Client: My target is a bacterial restriction endonuclease subunit S: MQTIPLGKKFHPKRGRSLQARDMICGDTPVISGGLKPAGFHNEANTTAPVITISASGANAGFVSVWGEPVWSADSSYIDSTITKYVYTYYLFLKNKQKEIYDMQTGSGQPHIYPKHIELLEIVDLSDCEFDDFEQMVRPLFDMIHENKKQIDYLSKIRDLLLPKLISGEIKI

The starting minibinder is: MKRRRKELIGFMASIVPSVAKDEDPELAFQLAKKYVKQLKKDSDDKDDLKEFLKYFKQFMKDDDDDGKELLKFVKKLIKE

Co-folded model of the target and the binder:
Amino acid sequence: MQTIPLGKKFHPKRGRSLQARDMICGDTPVISGGLKPAGFHNEANTTAPVITISASGANAGFVSVWGEPVWSADSSYIDSTITKYVYTYYLFLKNKQKEIYDMQTGSGQPHIYPKHIELLEIVDLSDCEFDDFEQMVRPLFDMIHENKKQIDYLSKIRDLLLPKLISGEIKI
Amino acid sequence: MKRRRKELIGFMASIVPSVAKDEDPELAFQLAKKYVKQLKKDSDDKDDLKEFLKYFKQFMKDDDDDGKELLKFVKKLIKE
Repeated sequence: MQTIPLGKKFHPKRGRSLQARDMICGDTPVISGGLKPAGFHNEANTTAPVITISASGANAGFVSVWGEPVWSADSSYIDSTITKYVYTYYLFLKNKQKEIYDMQTGSGQPHIYPKHIELLEIVDLSDCEFDDFEQMVRPLFDMIHENKKQIDYLSKIRDLLLPKLISGEIKI
Repeated sequence: MKRRRKELIGFMASIVPSVAKDEDPELAFQLAKKYVKQLKKDSDDKDDLKEFLKYFKQFMKDDDDDGKELLKFVKKLIKE
């Protein structure tokens, strides 16, 4: 298969630092260097769907995809203002997750920046092939995002109720 | 177009195992299901399904535990 550097297609954007003192209560995930959101805010700097790529720490280069807008902080992002093929590129990048981790720089604090992601060789699909693949996978991701929201909601209910069932505060 | 289609089938066969290894096995199973269903719908014969299974088996040869369930699932999907 023929490949092309990702940077020939587009450039990932760097997020904007958001200090804890500046976070305002809300439901928008704040995406930094970890495997999970660092917190929540009341506004986003991305448009869904969006790929985030953690920028710093032991997990620098961790690739995630979100069906909702997020605030990219200590991460890079590829959102729907950058490409209409976000889910297709997520699958390309996730397929290269190990290679991305191997690109980490900095002995004390590993980093992954847009310039590292731009060097990755991706399959050079035609516009028609990108359209077809994205159309195939988008409903799949929509369903998975919806299921994850339901599982998260049920897990929060479980976590609220289970200690009370065990302690006897709530009777079966 | 036939050569390009075979390349795309090979590409799809490589992604599914990769996604499963990357701690998203539910996505991998759903992607395999969707793509096999699409191949069955679009194909006038079974050559596309054979090509997908051929490449998929090749990508799974070096996988031990994680790949066996996914391979069984894909084989079952193709037989349906």

Where does it sit?

Consultant: Its first two helices cover a largely helical, hydrophobic patch that includes target F92, F133, M136 and L140, along with polar N95 and E129. All structures and binding effects here are computed, not measured.

Client: Can I order G10D without worrying about losing binding?

Consultant: No, predicted binding drops sharply. Binder G10, in helix 1, has no consistent target contact, and the mutant cannot be placed reliably. The contacts do not explain the loss.

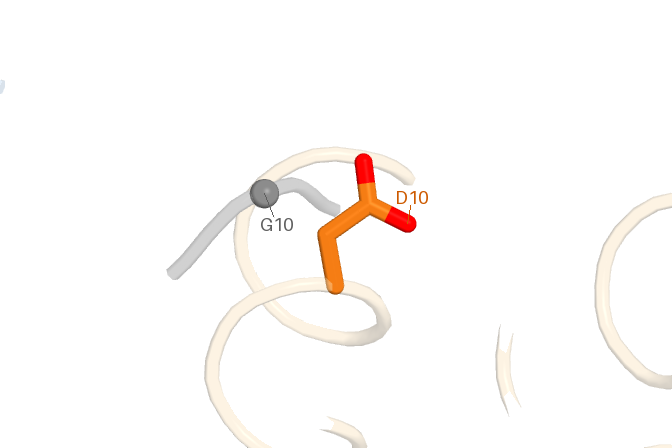
Binder G10D, with the old residue gray and the new orange; target residues, otherwise blue, are too distant to draw. These views use one predicted model apiece and draw its polar contacts as dashes; the text follows the consensus of the predictions, so the two can differ.

Client: Verdict on E7K+E23G?

Consultant: Predicted to be detrimental. In the starting design, binder E7 rests against target M1, while binder E23, also in helix 1, has no lasting partner. The mutant has no dependable placement, and neither substitution can be blamed separately.

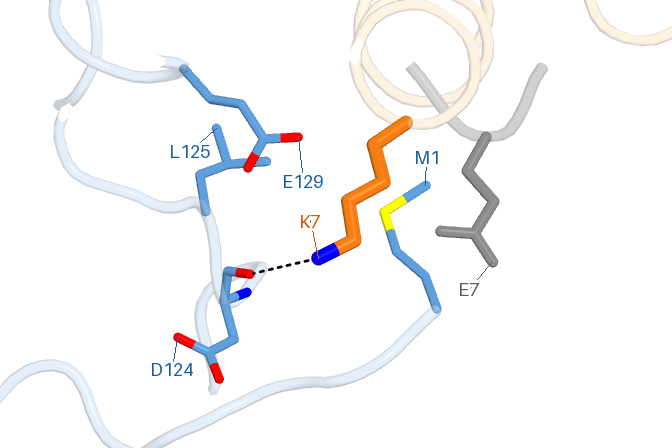
Binder E7K with target M1, D124, L125 and E129.

Client: S18G would impair recognition of the target. True?

Consultant: True, recognition is predicted to suffer. Binder S18 in helix 1 lies against target N95, and with glycine the docking becomes uncertain. Glycine removes that side chain and may also loosen the helix.

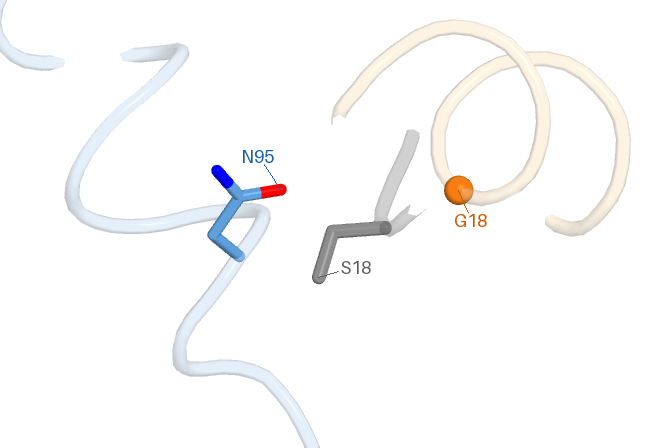
Binder S18G with target N95.

Client: What does Q30M do to the strength of the complex?

Consultant: It is predicted to strengthen it. Both side chains reach from helix 2 to target L140 and M143, but methionine probably suits these nonpolar partners better than a polar amide does. Binder R4 and L8 also gain contact with target L125, and L8 with target F130. This mutant becomes the incumbent, the design that further substitutions build on and are judged against.

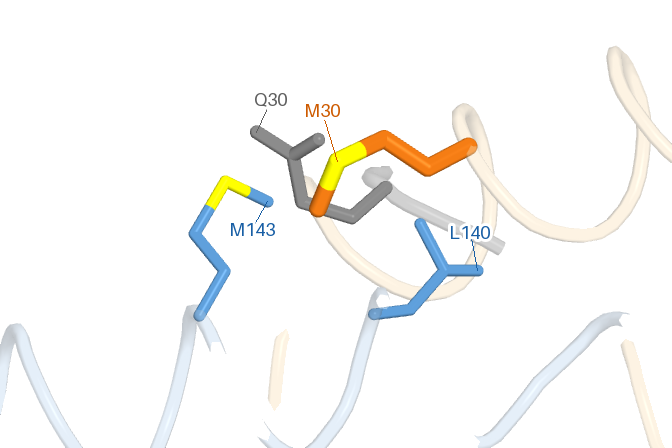
Binder Q30M with target L140 and M143.

Client: Is binding preserved, improved, or reduced following M30V?

Consultant: Greatly reduced, by prediction. Binder M30 lies against target L140 and M143, whereas the valine mutant finds no convincing fit. Hydrophobicity alone seems insufficient: valine is shorter than methionine or glutamine, and less comfortable in a helix.

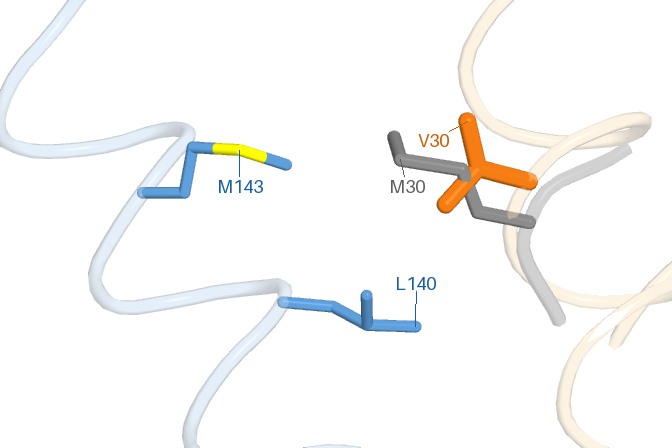
Binder M30V, overlaid on the earlier design's pose, with target L140 and M143.

Client: Is K2R+K46N likely to be harmful to binding?

Consultant: Yes, it is predicted to be harmful. Neither binder position, 2 in a loop or 46 in helix 3, holds a target contact before or after. The contacts with target L125 and F130 that arrived with Q30M disappear, suggesting an indirect effect of unclear origin.

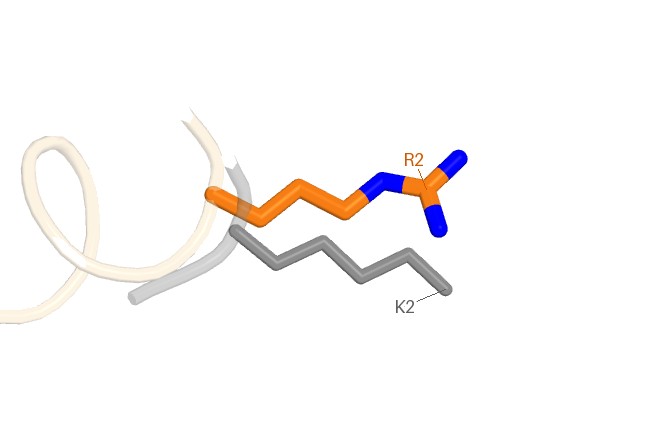
Binder K2R, with the old binder overlaid on the new pose and no target residue near enough to draw.

Client: Can I order L31M without risking binding?

Consultant: No, expected binding falls steeply. Binder L31 in helix 2 nestles against target V137 and L140, and the mutant has no reliable docking. Both side chains are hydrophobic, so shape or flexibility may matter in this sequence background.

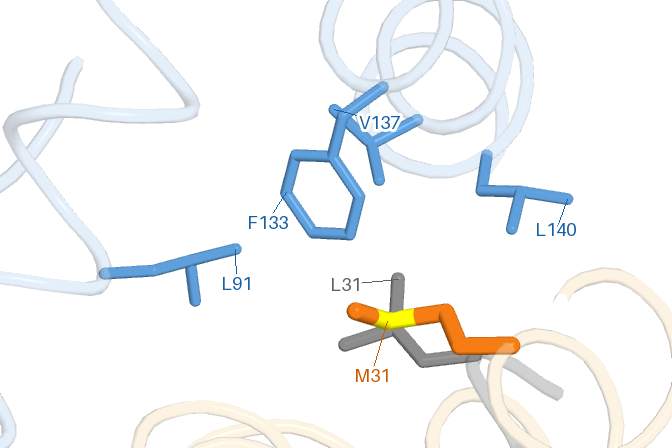
Binder L31M with target L91, F133, V137 and L140.

Client: Verdict on Y35D?

Consultant: Strongly detrimental in the prediction. Binder Y35 in helix 2 covers target F133 and M136; with aspartate, no clear binding arrangement emerges. A short, charged side chain is probably a poor replacement for a ring on this nonpolar surface.

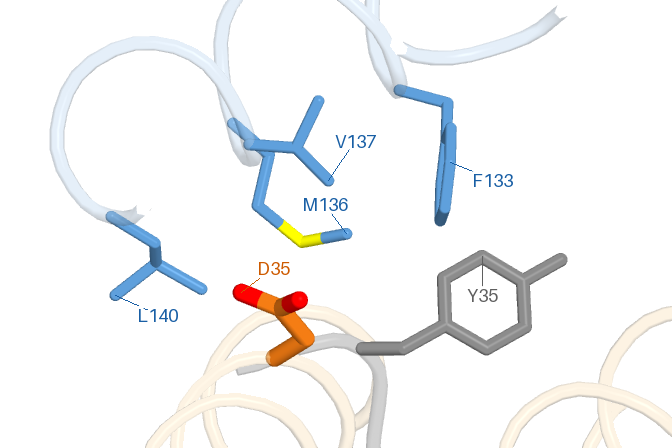
Binder Y35D, overlaid on the earlier design's pose, with target F133, M136, V137 and L140.

Client: E7L would impair recognition. True?

Consultant: True, predicted recognition is badly impaired. Binder E7 only grazes target M1, Q2, V123 and L125, yet the leucine mutant cannot be positioned with confidence. Such light contacts explain little, though the position may prefer a long, polar side chain.

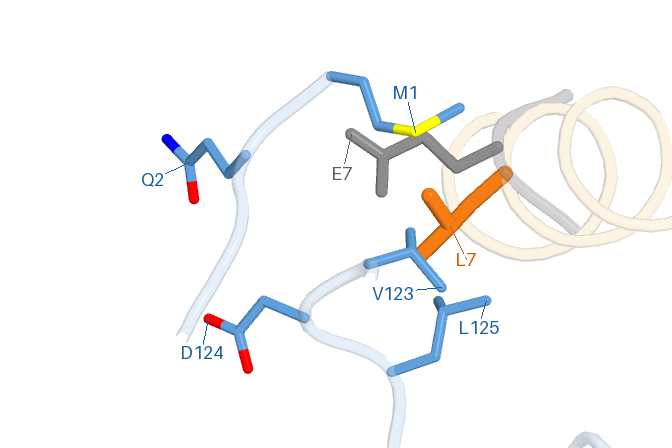
Binder E7L, overlaid on the earlier design's pose, with target M1, Q2, V123, D124 and L125.

Client: What does Q38S do to the strength of the complex?

Consultant: It weakens the modelled complex. Binder Q38 in helix 2 brushes target D132 and M136, while the shorter serine brushes only M136. Binder L8 and F11 also lose target F130, and F11 loses target I122, so this peripheral residue may influence how helix 1 sits.

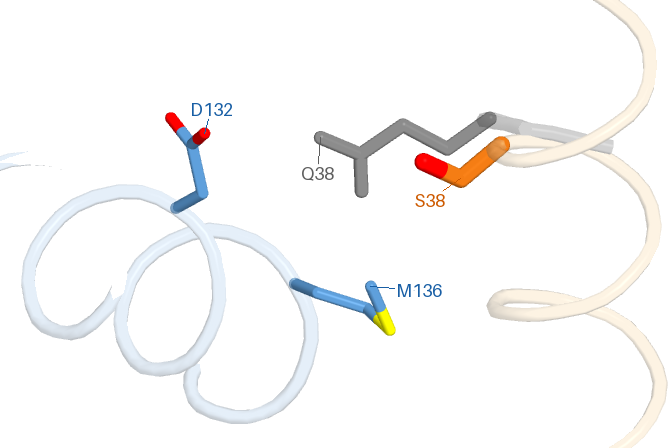
Binder Q38S with target D132 and M136.

Client: Is binding preserved, improved, or reduced following L8I?

Consultant: Predicted binding is reduced. Binder L8 in helix 1 presses against target L125, E129 and F130, whereas isoleucine only skims target M1 and E129. Branching nearer the backbone may shift the helix: binder F11 loses target I122 and F130, and new contacts with target K94 and N95 apparently fail to compensate.

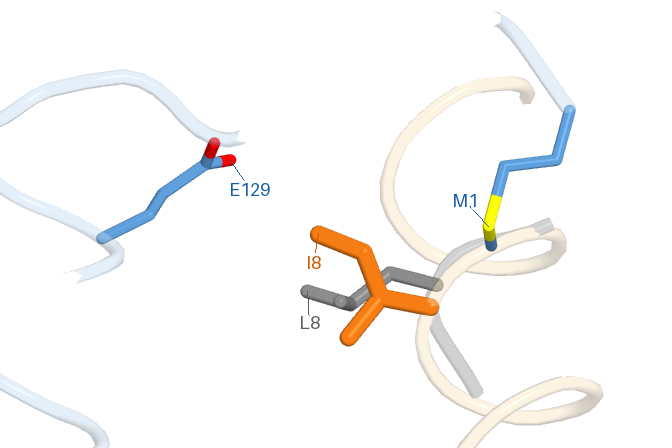
Binder L8I, with the old binder overlaid on the new pose, beside target M1 and E129.

Client: Is E7K+L31M likely to be harmful to binding?

Consultant: No, it is predicted to be highly beneficial. Where binder E7 made glancing contact, K7 lies along target V123, D124 and L125 and hydrogen-bonds to the D124 backbone. Binder M31 keeps target V137 and trades target L140 for L91. Binder L8 also moves from target L125 and F130 to F133.

Lysine may suit the acidic neighborhood better than glutamate. Still, L31M fares badly alone, and E7K loses when paired with E23G, so the benefit seems to depend on context, perhaps through a reseating of both helices. Neither earns sole credit, and both enter the incumbent.

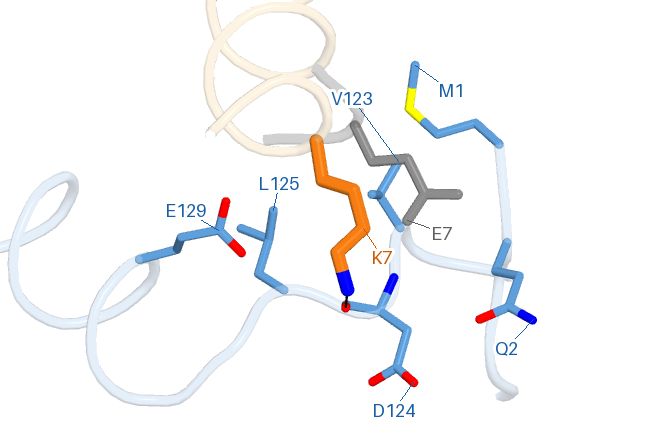
Binder E7K with target M1, Q2, V123, D124, L125 and E129.

Client: Can I order S14M without worrying about losing binding?

Consultant: Yes, binding is expected to improve. At this helix 1 position, serine and methionine both just brush target N95, so the contacts leave the gain unexplained. Methionine's greater preference for helices might contribute. S14M joins the incumbent.

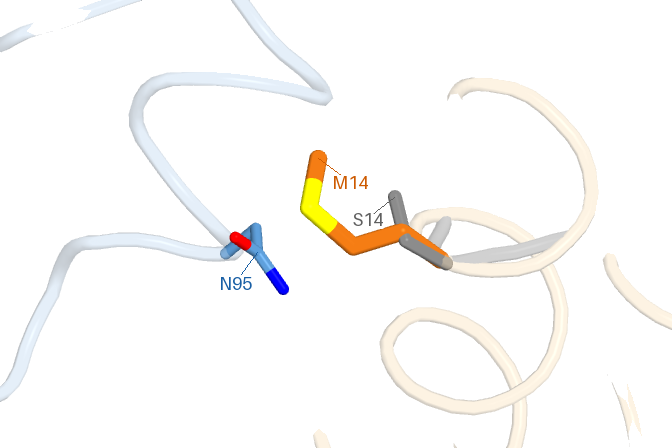
Binder S14M with target N95.

Client: Verdict on G10D in this incumbent?

Consultant: Predicted to be severely detrimental again. Glycine and aspartate both graze target M1, but binder R5 loses target E129 and its salt bridge to D132, and binder K7 loses target V123. Binder M30 gains target I144, apparently too little to offset this. Added bulk or negative charge may displace helix 1.

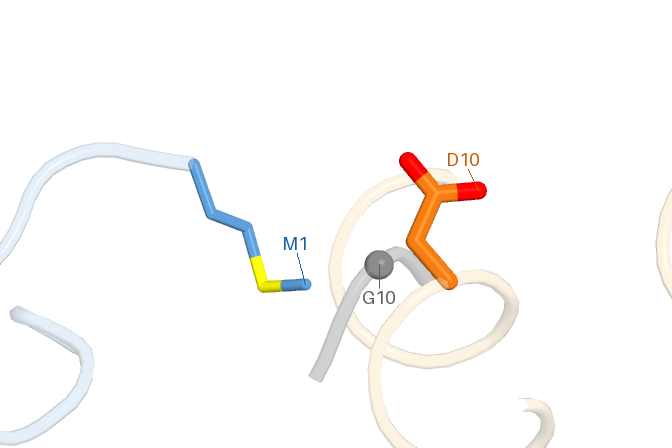
Binder G10D with target M1.

Client: R5S+Y35F would impair recognition. True?

Consultant: Not true; predicted recognition stays about level. In helix 1, binder R5 contacts target E129 and forms a salt bridge with D132; serine instead hydrogen-bonds to E129. Binder F35 keeps target M136 and adds F133 and V137, while binder K2 and R4 take up salt bridges to target D132. Gains and losses may cancel, and the incumbent stays.

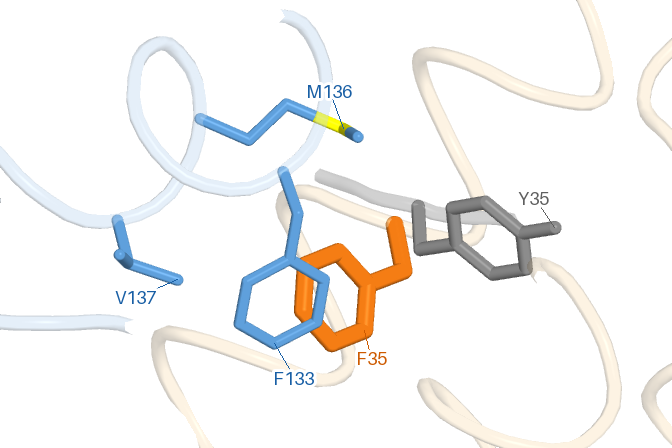
Binder Y35F with target F133, M136 and V137.

Client: Which design is best overall?

Consultant: The one carrying E7K+S14M+Q30M+L31M, predicted to be far better than the start, with a confidently modelled interface: MKRRRKKLIGFMAMIVPSVAKDEDPELAFMMAKKYVKQLKKDSDDKDDLKEFLKYFKQFMKDDDDDGKELLKFVKKLIKE

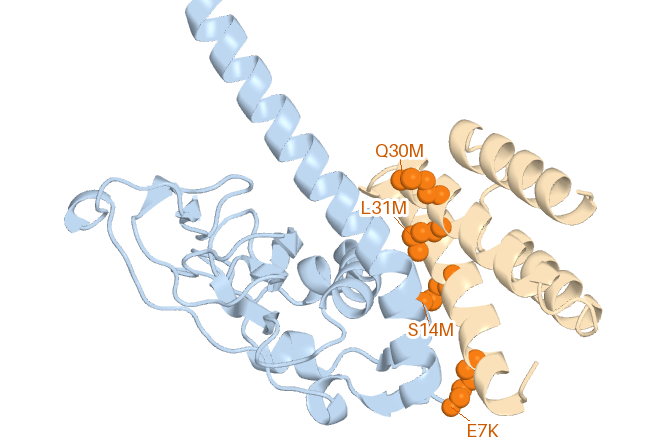
The final complex, with the target pale blue, the binder pale orange and side chains that differ from the start as orange spheres.

Client: What does this target want from a binder?

Consultant: The predictions favor a hydrophobic face across two helices. Binder L8, F11, M12 and M31 gather around target F133, binder I15 meets target L91, and binder L27, M30 and K34 cover target L140. Polar contacts complete it: binder K7 to the target D124 backbone, binder S18 to target N95, and binder E23 to target Y90.

On the binder, they favor leucine at 8, methionine at 14 and 30, an aromatic ring at 35, and lysine at 7 together with methionine at 31. They disfavor aspartate at 10 or 35, leucine at 7, branching near the backbone at 8 or 30, shorter residues at 18 or 38, and L31M on its own.